Target, a Fido domain-containing protein from Halobacteria: MSDELPTAKEILATHELVEEHWDLKYRGTRVAAPRLKFKRLLRRVSESEPVYPRAAALLREIATEHYFEDGNKRTAWLTMRDYLDRHGEKPADTGETAVQVMKRIRRFDTEELAIWLVTGDLDHDKLEP

Starting nanobody, numbered sequentially along its chain: DVQLVESGGGLVQAGGSLRLSCAASGFTGNNDYMYWGRQAPGKGREWVSGISHDGSRIYYADSVKGRFTISRDNAKNTLYLQMNNLKPEDTALYYCARLESSSMPYIYWGQGTQVTVSS

Predicted starting complex, target first:
């Protein structure tokens, strides 16, 4: 299967699923022209190498750029997971450490996140309060 | 242990109907959502419909509202999608999915069942 980034429509659909599944109180996007904004995000992501660097870029961009009123981190995680699944891959870490990484995701750059997705390795000092 | 198996796809003329089924096994818990997704050739995947465990929360994509009906039978661990007034643009591989709603969520996918709508 060749590299297959999600479309803007797919990211929006994933977020709608997050809104419905968790019954979010605050719904919708925080940005005008969300499909255009996600097309621009995907162009930036495509500058990274497939597969794990792009997965990390998707995760970080969606988690931190506040495209949505709520559920940004869950949407980011599910979007990244779906991208990896399309390529027959999975993140090395899905446990408690992953929860802490997502809470502190701004402390990690895309390269660090890519390594973490492949191996589970990361700078644990960055998980401290 | 975890398994999702779809059935009920086929070839149908535009305006026709099909009923998809998805048998689920190996799952535990009562707070799941189950979903139908689809993927047309050369297109991205999209979510079609979803339903909560007790059926109190139901989602439909705008493109299928009024034509498709999701339901589930928890005694049989089976999810259904009744598809009416089918259109050629509904042609796709239809996937059953279950969202594992732990702190690090994950989507389990079935293999899919092909739906082809001829004009």
């Amino acid at each position: 299967m060749s590299d297959e980034l999600p479309t803007a429509k797919e990211i929006l659909a994933t977020h709608e699923l997050v809104e419905e599944h968790w019954d979010l109180k605050y719904r919708g996007t925080r940005v005008a022209a969300p499909r255009l904004k996600f097309k621009r995000l995907l162009r930036r992501v495509s500058e990274s190498e497939p597969v794990y660097p792009r997965a990390a870029a998707l995760l970080r961009e969606i988690a931190t750029e506040h495209y949505f009123e709520d559920g940004n981190k869950r949407t980011a995680w599910l979007t990244m997971r779906d991208y990896l699944d399309r390529h027959g891959e999975k993140p090395a870490d899905t446990g408690e450490t992953a929860v802490q990484v997502m809470k502190r995701i701004r402390r990690f750059d895309t390269e660090e996140l890519a390594i973490w997705l492949v191996t589970g390795d990361l700078d644990h000092d960055k998980l401290e309060p | 242990d975890v398994q999702l198996v779809e059935s009920g796809g086929g070839l149908v003329q535009a305006g026709g109907s099909l009923r998809l089924s998805c048998a689920a096994s190996g799952f535990t818990g009562n707070n799941d959502y189950m979903y139908w997704g689809r993927q047309a050739p050369g297109k991205g995947r999209e979510w079609v419909s979803g339903i909560s465990h007790d059926g109190s929360r139901i989602y439909y994509a705008d493109s299928v509202k009024g034509r498709f009906t999701i339901s589930r039978d928890n005694a049989k661990n089976t999810l259904y999608l009744q598809m009416n007034n089918l259109k050629p643009e509904d042609t796709a591989l239809y996937y059953c999915a279950r969202l594992e709603s732990s702190s690090m969520p994950y989507i389990y996918w079935g293999q899919g069942t092909q739906v082809t709508v001829s004009s």

The structures and binding effects described here may be plausible, but all are computed and none is measured.

## Variant 1: position 106

What does p.Tyr106Arg do in the binder's CDR3 loop? The modelled interaction gets stronger. Tyrosine rests against target Arg81 and Asp85, whereas arginine forms a salt bridge with Asp85, which probably outweighs the repulsion from nearby Arg81. Binder Ser101 also gains a hydrogen bond to target His21. This variant becomes the template, the best design so far, on which further mutations are made.

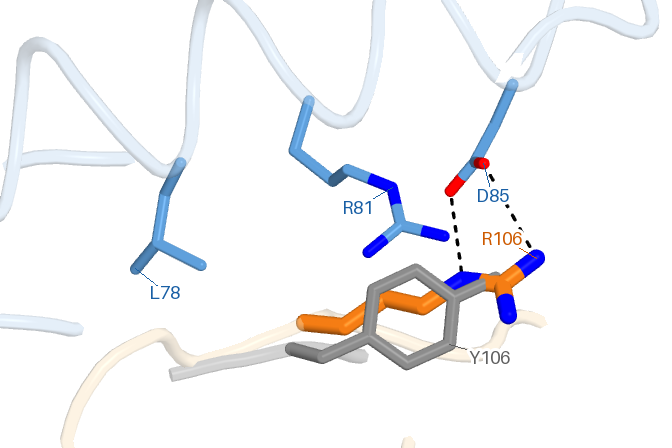
The p.Tyr106Arg site, with the old side chain gray, the new one orange, and target Leu78, Arg81 and Asp85 blue. In every panel, a dashed line is a polar contact in that particular model; only those that persist from model to model count as bonds in the text.

## Variant 2: positions 59 and 107

What happens when p.Tyr59Trp in CDR2 accompanies p.Ile107Leu in CDR3? Together they strengthen the modelled interaction, and both join the template. Tryptophan lies against target Glu20, as tyrosine does. Leucine keeps isoleucine's contact with target Leu17 but loses Leu78, and the hydrogen bond from binder Ser101 disappears. These contacts do not explain the gain, and neither mutation can be credited alone.

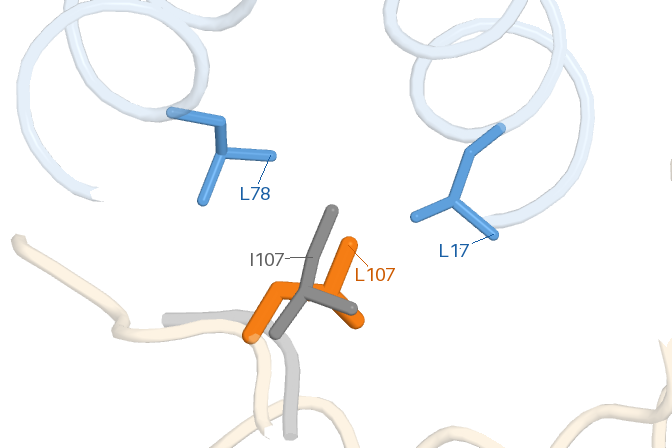
The p.Ile107Leu site beside target Leu17 and Leu78.

## Variant 3: position 104

How does p.Met104Ile in CDR3 fare? The modelled interaction becomes much weaker, so methionine stays. It reaches target Trp77, Thr94, Ala98 and Val99, while isoleucine misses Thr94. Both are hydrophobic, which suggests that shape matters: a long, flexible chain may fit this patch better than a shorter, branched one.

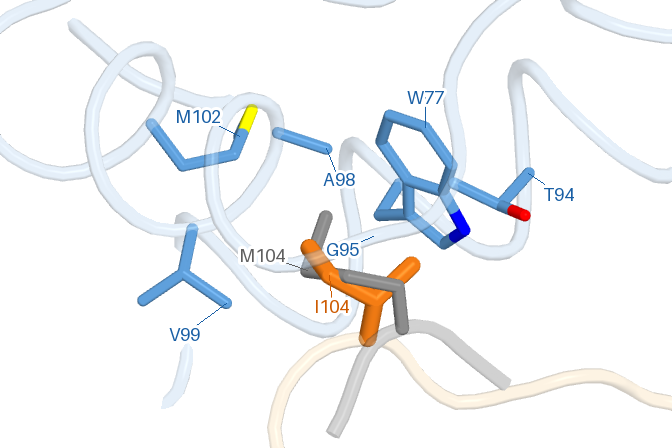
The p.Met104Ile site among target Trp77, Thr94, Ala98 and Val99.

## Variant 4: positions 57 and 99

What follows from p.Arg57Glu in CDR2 plus p.Leu99Phe in CDR3? The result is a far weaker modelled interaction, and neither is kept. Arginine grazes target Glu20, His21 and Asp23; glutamate finds no lasting contact, perhaps repelled by the two acids. Binder Trp59 also loses target Glu20. Phenylalanine, like leucine, meets target His21, Trp22 and Leu78. Either mutation could account for the loss.

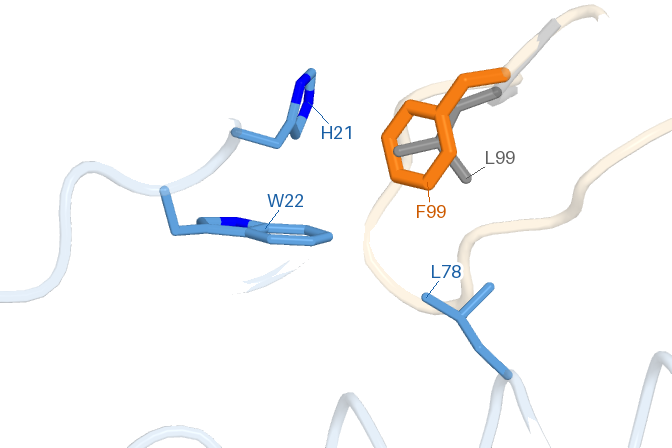
The p.Leu99Phe site with target His21, Trp22 and Leu78.

## Variant 5: position 59

What is the effect of p.Trp59Lys in CDR2? It weakens the modelled interaction greatly, and tryptophan remains. Lysine still touches target Glu20 but forms no salt bridge, although binder Arg57 gains one there. Binder Tyr35 and Trp47 lose hydrogen bonds to target His21 and the Ala13 backbone, and binder Arg45 loses its salt bridge to target Glu10. The aromatic ring may help seat the wider interface.

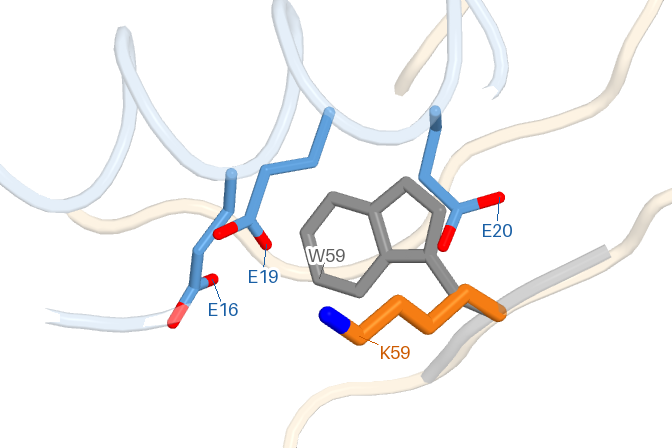
The p.Trp59Lys site near target Glu16, Glu19 and Glu20, with the old binder superimposed on the new pose.

## Variant 6: position 57

How does the template respond to p.Arg57Tyr in CDR2? Its modelled interaction gets weaker, so arginine is retained. Light contacts with target Glu20, His21 and Asp23 shrink to a brush with Glu20, and binder Trp59 loses its contact with that residue. A positive charge plausibly suits this acidic stretch even without close packing.

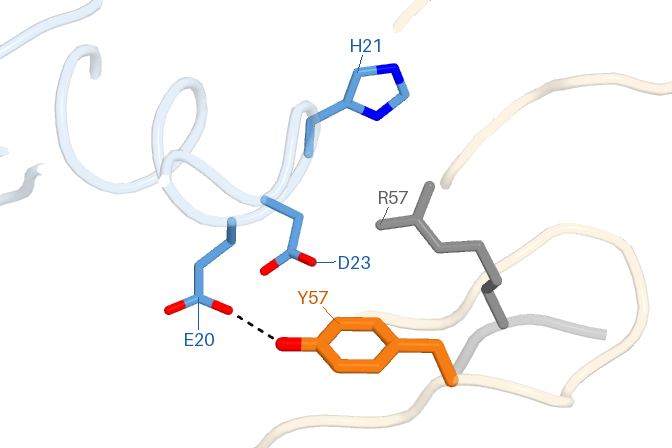
The p.Arg57Tyr site facing target Glu20, His21 and Asp23.

## Variant 7: position 106

What if p.Arg106Tyr restores the starting CDR3 residue? The modelled interaction weakens, and the template stands. Tyrosine still lies against target Arg81 and Asp85, but a hydrogen bond replaces the salt bridge to Asp85. Binder framework residue Trp109 also loses its hydrogen bond to target Asp82. As in variant 1, the charged partner seems to suit Asp85 better.

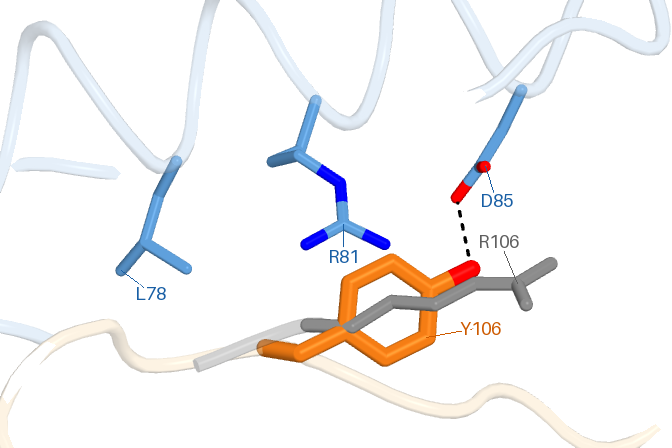
The p.Arg106Tyr site with target Leu78, Arg81 and Asp85.

## Variant 8: position 106

How does p.Arg106Gln compare with the template? It gives a weaker modelled interaction and is set aside. Shorter than arginine and uncharged, glutamine only skims target Leu78 and Arg81 and leaves Asp85 without its salt bridge. Polarity alone appears insufficient here.

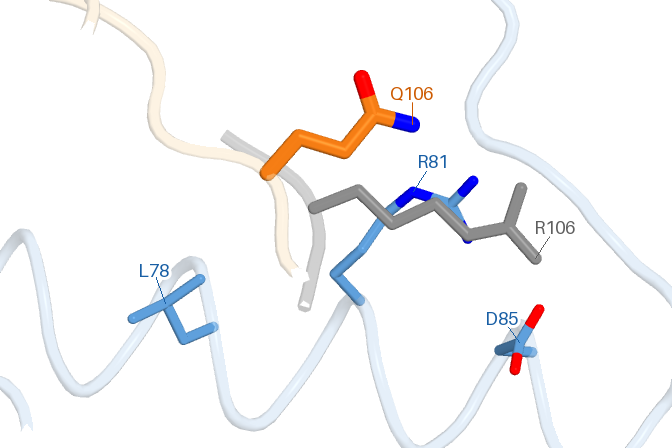
The p.Arg106Gln site beside target Leu78, Arg81 and Asp85.

## Variant 9: positions 99 and 103

What do p.Leu99Phe and p.Ser103Arg do together in CDR3? The modelled interaction weakens sharply, and both are dropped. Serine only brushes target Val99; arginine presses against it and forms a salt bridge with target Glu96, but also approaches the target's positive Lys103. Phenylalanine keeps leucine's partners, while binder Tyr35 loses its hydrogen bond to target His21. Both variants containing Phe99 fare badly, hinting at crowding, but neither isolates it.

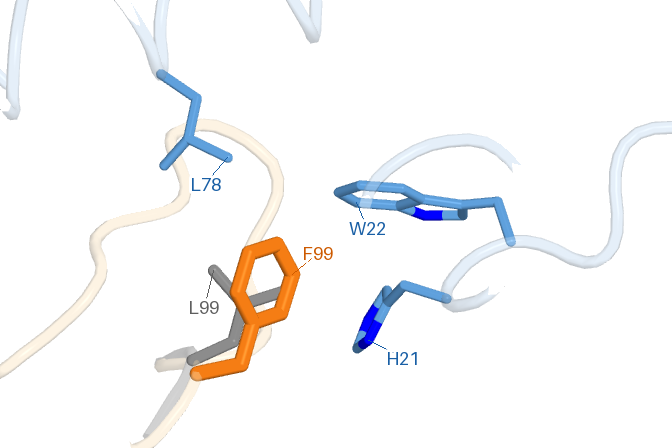
The p.Leu99Phe site among target His21, Trp22 and Leu78.

## Variant 10: positions 104 and 106

Where does pairing p.Met104Gln with p.Arg106His in CDR3 lead? It leads to a much weaker modelled interaction, leaving the template unchanged. Glutamine loses target Thr94 and places a polar amide against the target's hydrophobic Trp77, Ala98 and Val99. Histidine hydrogen-bonds to target Arg81 and Asp85 but lacks arginine's salt bridge. Both changes could be costly, and their shares cannot be separated.

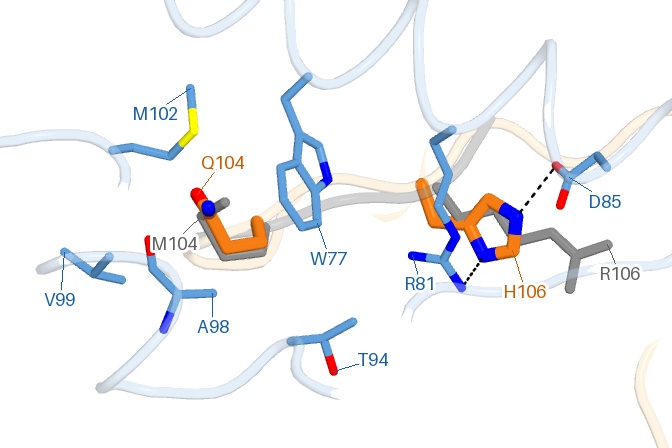
The p.Met104Gln and p.Arg106His sites with target Trp77, Arg81, Asp85, Thr94, Ala98 and Val99.

## Variant 11: position 33

What does p.Tyr33Asp change in CDR1? The modelled interaction grows stronger, and aspartate enters the template. Tyrosine simply leans on target His21, whereas aspartate keeps that contact and adds a hydrogen bond. A carboxylate is a good acceptor for a histidine ring's NH, which may explain the gain despite the smaller side chain.

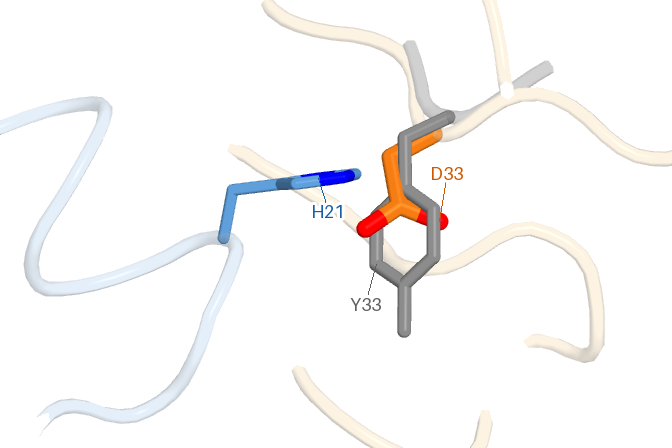
The p.Tyr33Asp site next to target His21.

## Variant 12: positions 57 and 105

How do p.Arg57Tyr in CDR2 and p.Pro105Asp in CDR3 fare together? They make the modelled interaction far weaker, and neither carries forward. In the current template, binder Arg57 forms a salt bridge with target Asp23 and hydrogen-bonds to the target's Glu20 backbone; tyrosine offers only a hydrogen bond to Glu20.

Aspartate preserves proline's contact with target Trp22 and its backbone hydrogen bond to target Trp77, and also meets Leu78. A charge among these hydrophobic residues may add to the cost of losing arginine.

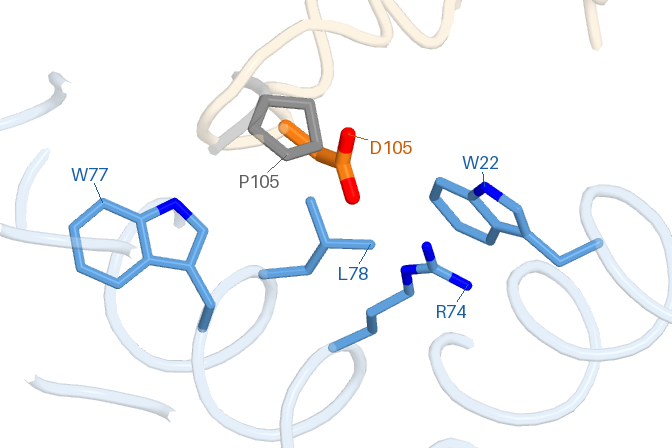
The p.Pro105Asp site among target Trp22, Arg74, Trp77 and Leu78.

## Variant 13: position 106

What comes of p.Arg106Leu in CDR3? The modelled interaction gets much weaker, so arginine stays. Leucine touches target Arg81 and Asp85 but can pair with neither charge. New hydrogen bonds elsewhere, including those from the backbone of binder Met104 to target Trp77 and Arg81, apparently cannot make up for the missing salt bridge.

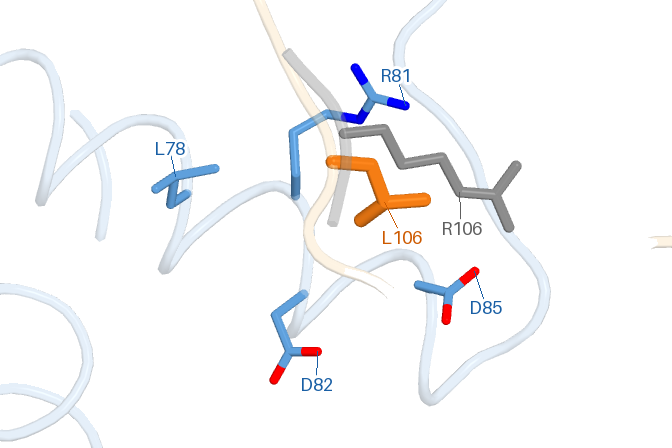
The p.Arg106Leu site near target Leu78, Arg81, Asp82 and Asp85.

## Variant 14: positions 59 and 106

What if p.Trp59Tyr and p.Arg106Tyr bring back two starting residues? A weaker modelled interaction results, and the template holds. Either ring at binder position 59 rests on target Glu20. Binder Tyr106 again trades the salt bridge to target Asp85 for a hydrogen bond, and binder Leu99 loses target Leu78. Since p.Arg106Tyr is unfavorable alone, this says little about position 59.

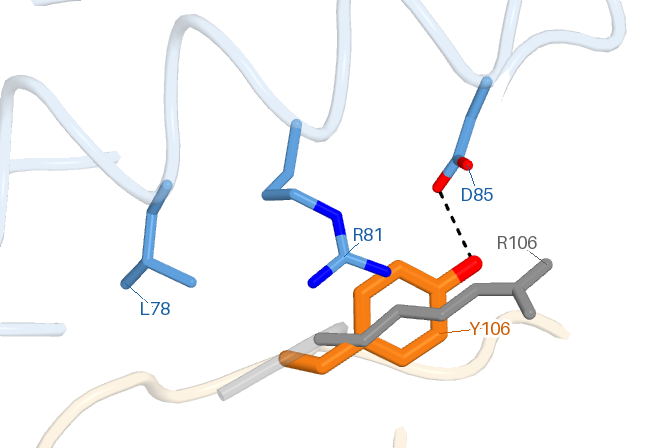
The p.Arg106Tyr site facing target Leu78, Arg81 and Asp85.

## Variant 15: position 105

How does p.Pro105Trp in CDR3 affect the design? It leaves the modelled interaction weaker, so proline remains. Tryptophan keeps the contact with target Trp22 and the backbone hydrogen bond to target Trp77, while binder Ser103 and Met104 gain hydrogen bonds to the target's Thr94 backbone. The contacts leave the loss unexplained; proline's rigidity may help shape the loop.

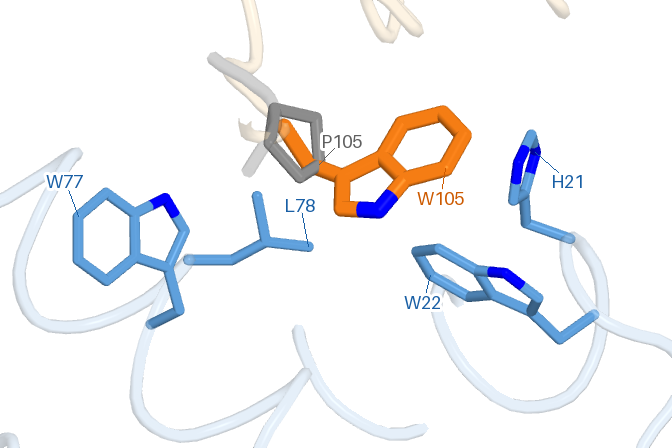
The p.Pro105Trp site with target His21, Trp22, Trp77 and Leu78.

## Variant 16: position 107

What does p.Leu107Tyr do in CDR3? The modelled interaction becomes weaker, and leucine is kept. Leucine touches target Leu17, while tyrosine reaches both Leu17 and Leu78. That extra contact does not account for the result, though a larger ring with a polar tip may fit these hydrophobic neighbors less well.

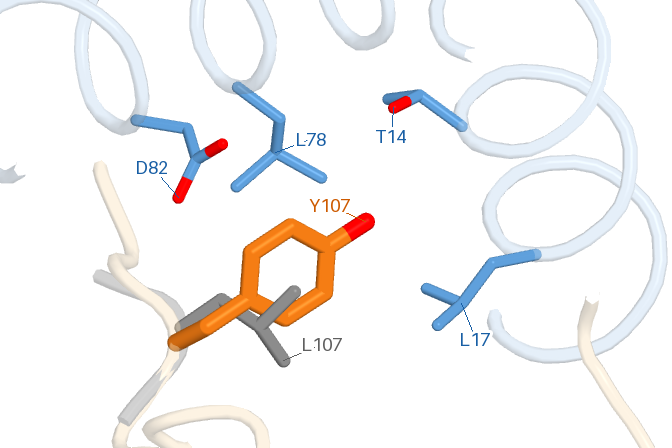
The p.Leu107Tyr site among target Thr14, Leu17, Leu78 and Asp82.

## What the target wants

The best design is variant 11, carrying p.Tyr33Asp, p.Tyr59Trp, p.Tyr106Arg and p.Ile107Leu. Its modelled interaction is much stronger than that of the start, and its interface is predicted with confidence.

Final sequence: DVQLVESGGGLVQAGGSLRLSCAASGFTGNNDDMYWGRQAPGKGREWVSGISHDGSRIWYADSVKGRFTISRDNAKNTLYLQMNNLKPEDTALYYCARLESSSMPRLYWGQGTQVTVSS

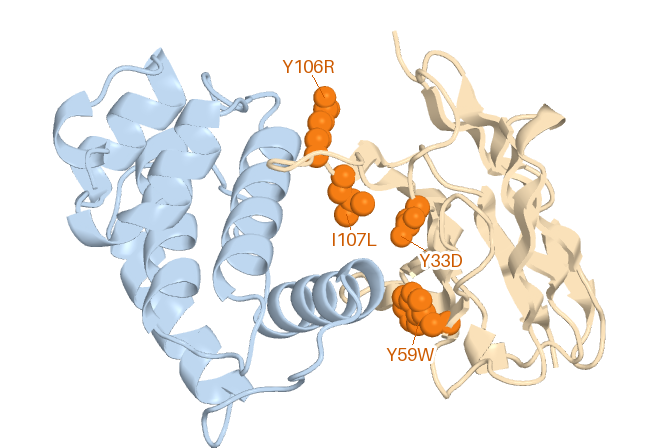
The final complex, with the target pale blue, the binder pale orange, and side chains that differ from the start as orange spheres.

The predictions favor charged partners at three binder positions: Arg106 for target Asp85, Arg57 for the acidic stretch around target Glu20 and Asp23, and Asp33 for target His21.

They also favor well-fitted hydrophobic residues in CDR3: flexible Met104 against target Trp77, Thr94, Ala98 and Val99, Pro105 and Leu99 against target Trp22, and Leu107 against target Leu17. An aromatic ring suits binder position 59, although Trp59 and Leu107 improve on their starting residues only as a tested pair. Binder Tyr35, Trp47 and Trp109 supply further hydrogen bonds but are never varied.

The predictions argue against removing the positive charge at binder position 57 or 106, placing lysine at 59 or isoleucine at 104, and adding large rings at 105 or 107. Phenylalanine at 99, glutamine at 104 and aspartate at 105 are suspect too, on the less certain evidence of paired mutations.